Side-chain replacements in a nanobody against a yeast ferroxidase

The target is a ferroxidase from Saccharomycetales: MGSMMSTRFESIASSTTGQNIPESVLNLKQDDYRRLADDTLELISTDLEDFFEDKNILDADVENSAGILTINTTKGIYVINKQPPNKQLWLSSPLSGPKRFDYLDKQWKCMRNNRKLYDILKEEVNQIFGDFQFSEEF

The starting nanobody, numbered sequentially along its chain, is: QVQLQESGGGLVQAGGSLRLSCAASGNSIGNDDMGWYRQAPGKEREFVAAIVILDIKNYADSVKGRFTISRDNAKNTVYLQMNSLKPEDTAVYYCASGPFDYWGQGTQVTVSS

Modelled complex:
Amino acid sequence: MGSMMSTRFESIASSTTGQNIPESVLNLKQDDYRRLADDTLELISTDLEDFFEDKNILDADVENSAGILTINTTKGIYVINKQPPNKQLWLSSPLSGPKRFDYLDKQWKCMRNNRKLYDILKEEVNQIFGDFQFSEEF
Amino acid sequence: QVQLQESGGGLVQAGGSLRLSCAASGNSIGNDDMGWYRQAPGKEREFVAAIVILDIKNYADSVKGRFTISRDNAKNTVYLQMNSLKPEDTAVYYCASGPFDYWGQGTQVTVSS
């Protein structure tokens, strides 16, 4: 057994403590991370603002400021924020709880289960509001 | 490295209350994302509550209005106050931090009708 304690909780921590980090994740420059993360948060914010306006949704709101994106919904508050020391995005979902994502293969992926931030947000926003699509994958 | 230890579980009758505690040791959990999950026998682990950046609190629909998450940074501890308990709340409850790099061993909550 490795000296790391990640293997005690295989379902949650295995991707961050018990596996080799891909070379592309290790070699991602901080400036590139910042641009990619900021672009992702802005895309999510803009698409949701347009969606809420187009559907005349008055009981939801989205704000992107200082590397923290919040989405107020009747189900609770989504938070997506930058984590520069780890070159990650962190999500707190009122439906499925907190998750973290590394930038892999030009997408934000959770290494624990290989799910994309794009897919999780699309699925959950559709569960709450219906008829939503992002303008591009991320 | 942080270690998490849950406590406060037990047997309680429906309609009763319990307060779970999650004590952290090693590092401060101050502004970390902290959550509670639960797992009933034969079911997948499910989200219960989280307290995250800006002290934003989220709850699963099944527990809204009945459960309250809070934290006490001076004690490096997160709490789950569970009121109006139902037999469906019977599960092992787990505390987690660091978008789930670290998990406790769990504490059993059993709600009898």

All structures and effects on binding described here come from computation, not from experiment.

Carrying F100L/D101G in CDR3, the binder is predicted to bind less well than its parent, the starting design. In the parent, F100 rests on target P98, while D101 forms a hydrogen bond with target T16 and a salt bridge with target R100. The variant cannot be placed reliably on the target. Loss of the carboxylate is a plausible cause, but the two replacements cannot be judged separately, and neither is kept.

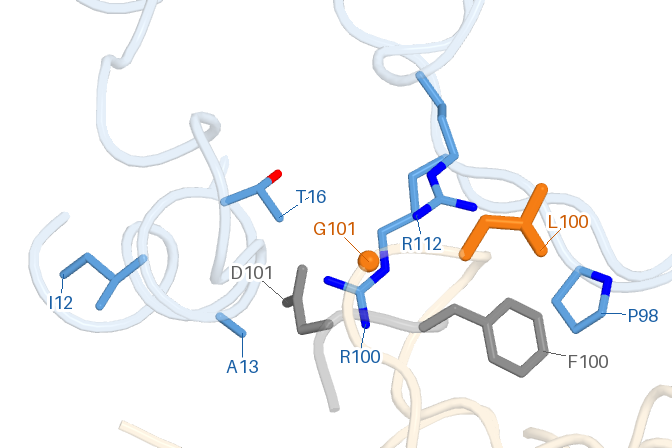
F100L/D101G near target T16, P98 and R100, with old side chains gray, new ones orange and target residues blue. These views use one predicted model apiece and draw its polar contacts as dashes; the text goes by what most predictions agree on, which may be fewer bonds.

Modelled engagement of the target by the G98L variant wanes. The CDR3 glycine only grazes target W90 and R100, whereas leucine lies against target P98. The binder shifts and gains two hydrogen bonds, but its P99 loses contact with target P98 and K99, and its F47 with target S96. In this parent, the added bulk seems to cost more than it supplies.

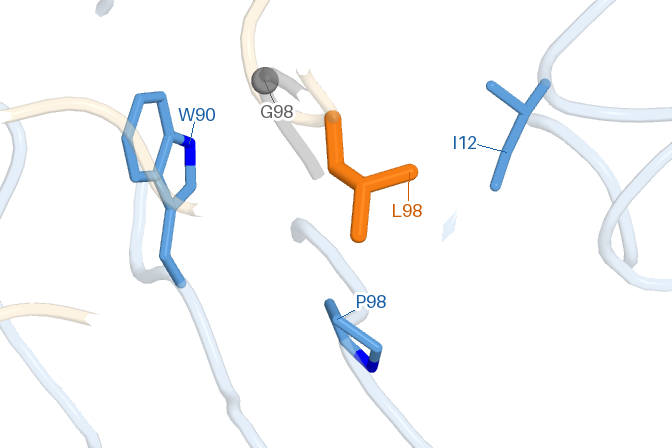
G98L beside target W90 and P98.

N58Y, in CDR2, is a predicted loss for binding. The asparagine hydrogen-bonds to the backbone of target I77 and touches target P94. With tyrosine no dependable pose emerges, suggesting that the large ring cannot reproduce a bond made by a short amide.

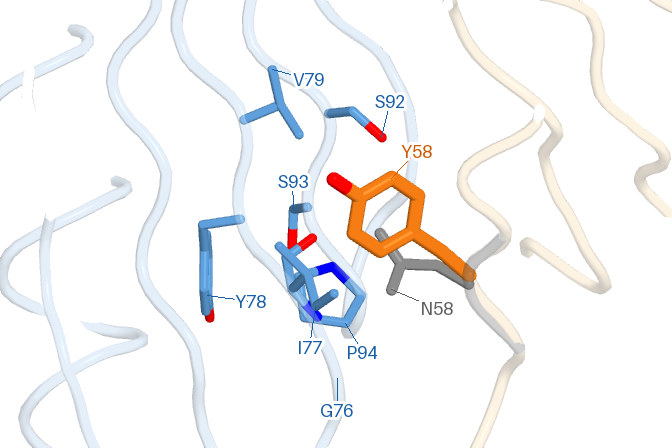
N58Y laid onto the parent's pose, near target I77, V79 and P94.

Predicted affinity for the V52R variant goes down sharply. This CDR2 valine sits against S92 in a target strand, and the variant finds no convincing placement. A long, charged side chain probably cannot fit where a small hydrophobic one meets the sheet.

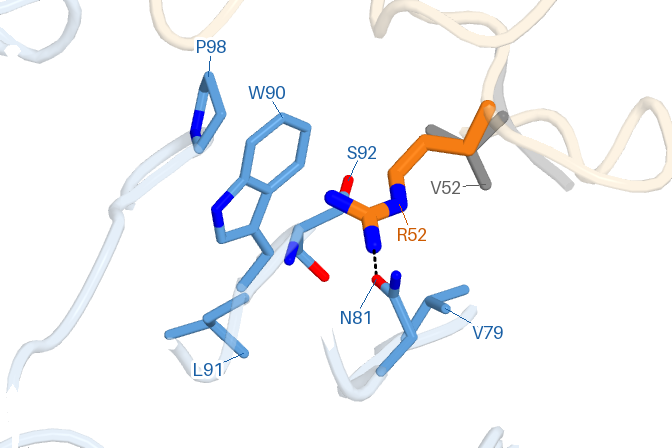
V52R among target V79, W90, S92 and P98.

With I53V/G98N, the binder is essentially unchanged in computed binding. Shortening I53 in CDR2 leaves only glancing contact with target I68, while N98 in CDR3 meets target P98 and hydrogen-bonds to the backbone of target K99. A loss and a gain may cancel, or both may be negligible. The starting design remains the parent.

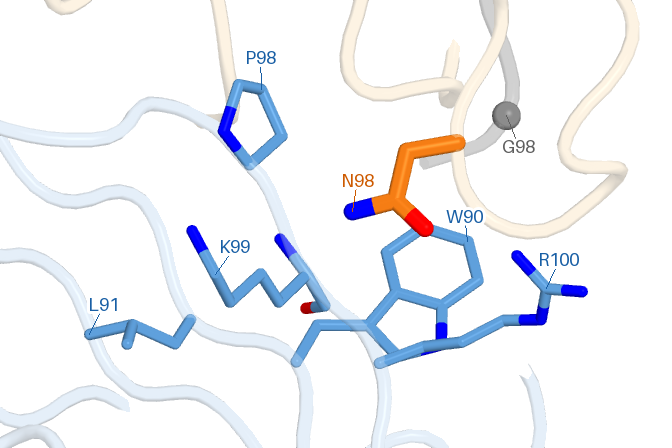
G98N beside target P98, K99 and R100.

Engagement by the D33Y variant is predicted to intensify. The CDR1 aspartate touches only target W90. Tyrosine spreads over target N81, W90, L91, S92 and P98 and forms a hydrogen bond with N81. As the pose adjusts, binder L54 reaches target I68 and binder F47 leaves target S96. An aromatic ring with a polar tip appears to suit this partly hydrophobic surface better than a carboxylate does. This variant becomes the parent.

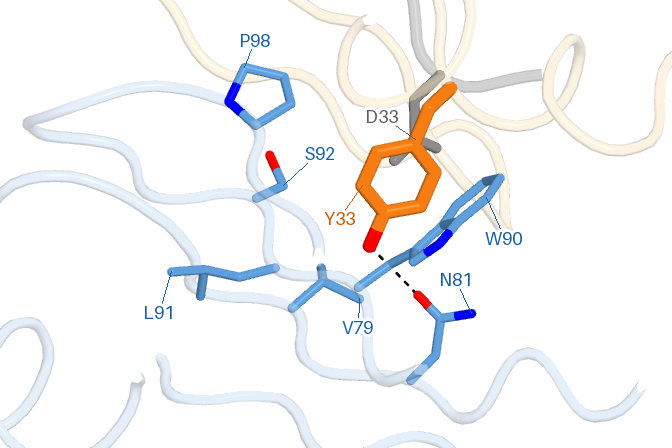
D33Y with target N81, W90, L91, S92 and P98.

P99L, in CDR3, is a loss for modelled binding. Leucine keeps the proline's contacts with target W90, P98 and R100 but not K99, and the shifted binder no longer sets L54 against target I68. The proline ring may hold the loop in a useful shape, and it is retained.

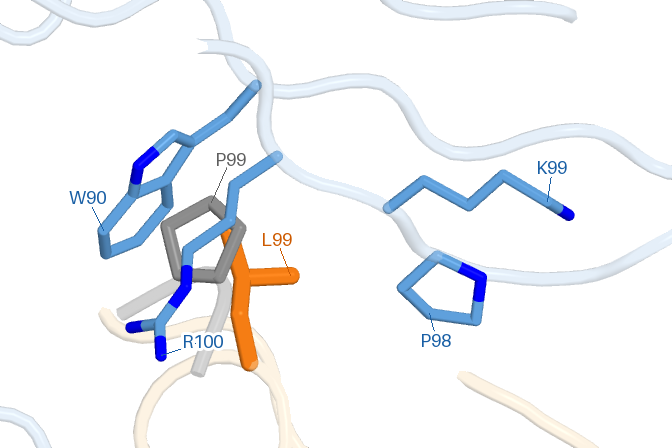
P99L near target W90, P98, K99 and R100.

Predicted affinity for the F100D variant goes up. The CDR3 phenylalanine lies on target P98, whereas aspartate only brushes target P98 and R112. The pose moves, bringing binder F47 onto target S96 and binder D101 onto target R100, while binder L54 loses its hold on target I68. An acid near two target arginines may be electrostatically favorable, although D100 forms no salt bridge in this model. F100D joins D33Y in the parent.

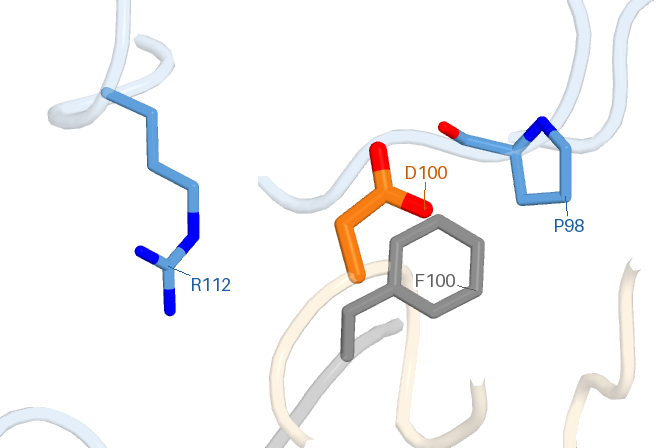
F100D near target P98 and R112.

Carrying N31D in CDR1, the binder is impaired in predicted binding. Neither side chain makes a lasting contact with the target, so the contacts do not explain the decline. The parent stands.

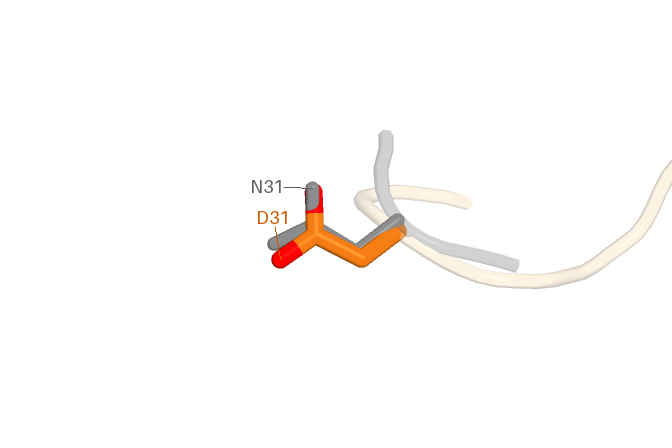
N31D, with no target residue close enough to draw.

Computed engagement by the K57T variant persists about unchanged. Neither lysine nor threonine at this CDR2 position holds on to the target, and the loss of contact between binder F47 and target S96 has little apparent cost. The replacement is not adopted.

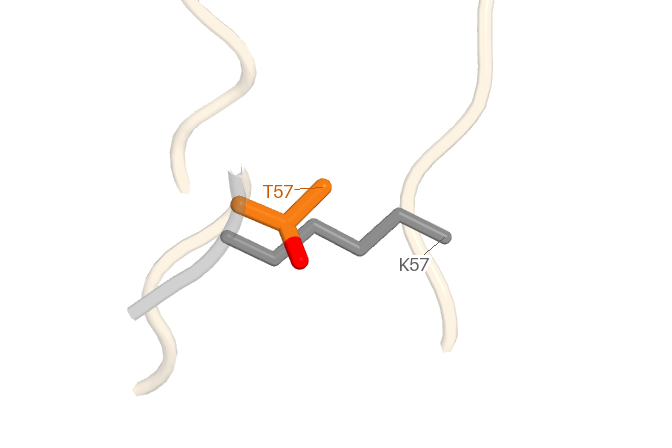
K57T, with no target residue within drawing distance.

I29F, in CDR1, is expected to be a loss for binding. Neither residue touches the target consistently, yet the pose changes. The larger ring may reshape the loop, but no direct contact accounts for the result, and isoleucine stays.

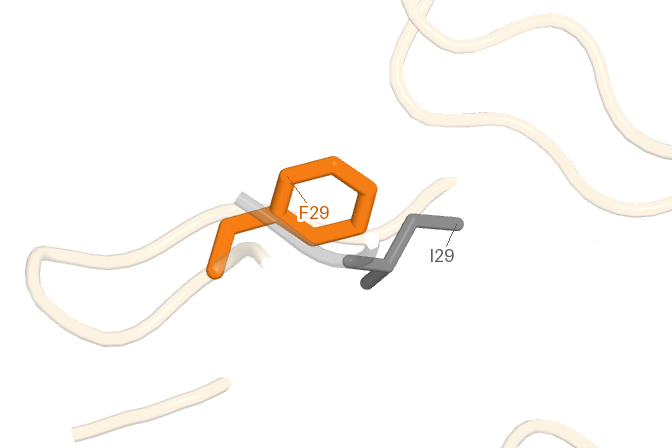
I29F, with the parent laid onto the new pose and no target residue near enough to show.

Predicted affinity for the I53K/L54I variant falls steeply. In the parent's CDR2, I53 nestles against target I68, V79 and N81, and L54 skims target I68. The variant has no reliable pose. A charge on this largely hydrophobic patch is a likely cause, though the change at binder position 54 may contribute. Both are discarded.

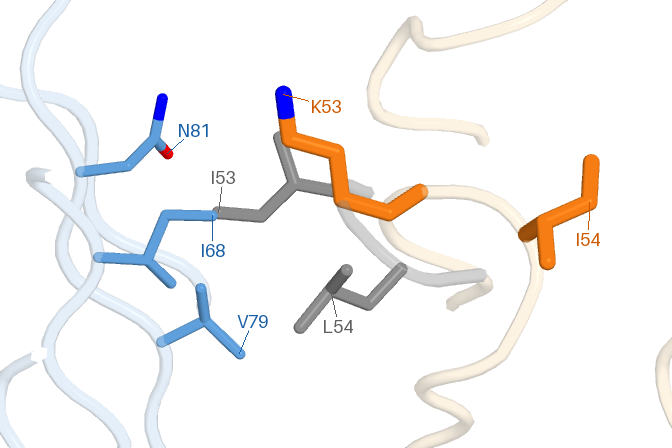
I53K/L54I by target I68, V79 and N81.

Carrying N31D/G98L, the binder improves on the parent in predicted binding. Its residue 31 still makes no lasting contact. Binder G98 has a backbone hydrogen bond to target R100, whereas L98 leans on target P98. In the altered pose, binder D100 forms salt bridges with target R100 and R112, and binder L54 returns to target I68, while binder Y33 gives up hydrogen bonds to target N81 and the W90 backbone.

Since N31D alone weakens predicted binding in the same parent, the leucine appears to make the difference, though whether it needs D31 is untested. G98L is unfavorable in the starting design, so its value depends on context, perhaps on an acid at binder position 100 that can exploit the shift. Both replacements pass into the parent.

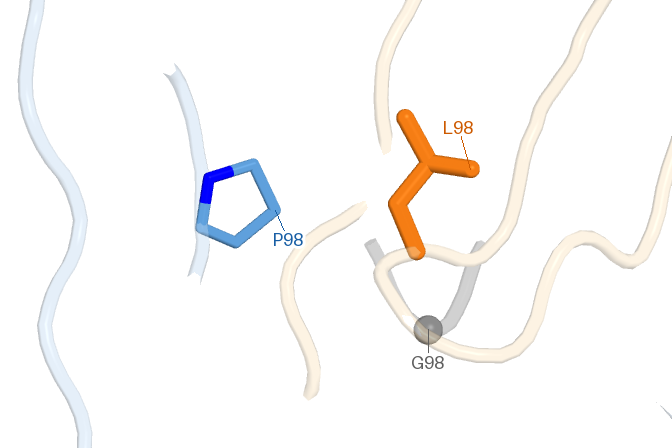
G98L beside target P98, with the parent laid onto the new pose.

Modelled engagement by the N27L variant wanes markedly. This CDR1 position has no stable target contact with either side chain. The binder moves, so that its Y33 regains target N81, W90 and L91 while its P99 parts from target P98. These exchanges do not readily explain so large a drop, which may reflect a change in loop conformation. Asparagine is kept.

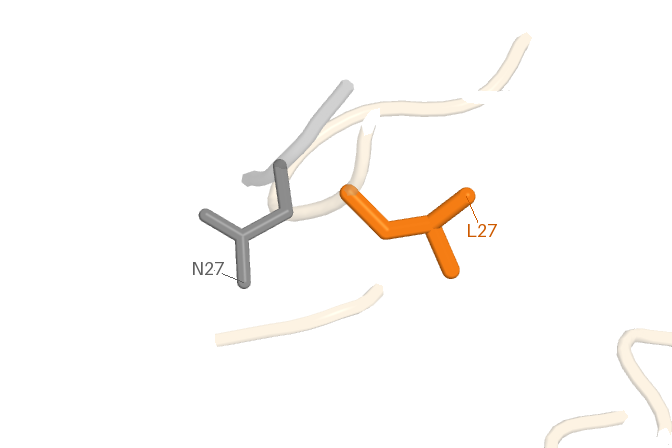
N27L, with the parent laid onto the new pose and no target residue in range.

Y33E is a computed loss for binding. Glutamate in CDR1 preserves the tyrosine's contact with target P98 and adds a hydrogen bond to target S92. In the shifted pose binder I53 gains target V79, but binder V52 loses target V79 and S92. The new bond apparently does not repay the lost packing, and glutamate, like aspartate, fares worse here than tyrosine.

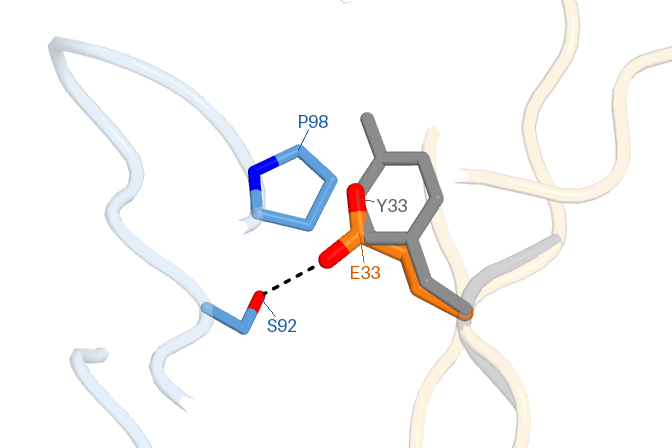
Y33E near target S92 and P98, with the parent laid onto the new pose.

The best design carries N31D/D33Y/G98L/F100D, has a confidently modelled interface, and is predicted to bind far better than the starting nanobody: QVQLQESGGGLVQAGGSLRLSCAASGNSIGDDYMGWYRQAPGKEREFVAAIVILDIKNYADSVKGRFTISRDNAKNTVYLQMNSLKPEDTAVYYCASLPDDYWGQGTQVTVSS

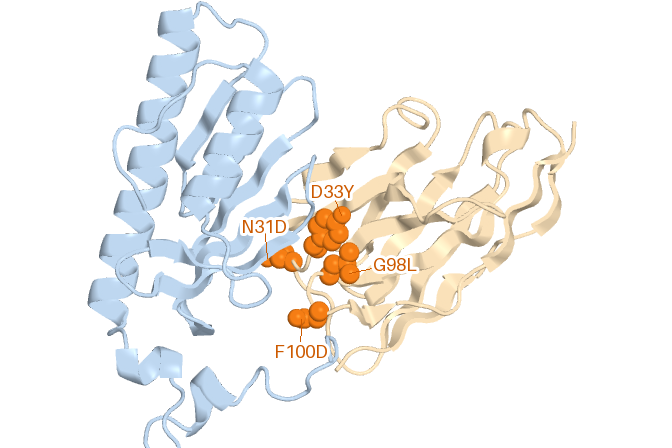
The final complex, with the target pale blue, the binder pale orange and the side chains of N31D/D33Y/G98L/F100D as orange spheres.

Against this target, the predictions favor a binder that covers the exposed strands with aliphatic CDR2 side chains. Binder V52, I53, L54 and I56 together meet target I68, I77, V79 and S92, and the short amide of binder N58 bonds to the backbone of target I77. Around target P98 they favor a binder tyrosine at 33, proline at 99 and, in the company of the other retained replacements, leucine at 98. An aspartate at binder position 100 pairs with target R100 and R112.

The predictions disfavor long, positively charged side chains in the hydrophobic part of CDR2, most clearly at binder position 52, as well as a bulky ring at 58 or an acid at 33. They also disfavor leucine at 27 and phenylalanine at 29, even though these CDR1 positions make no lasting contact with the target.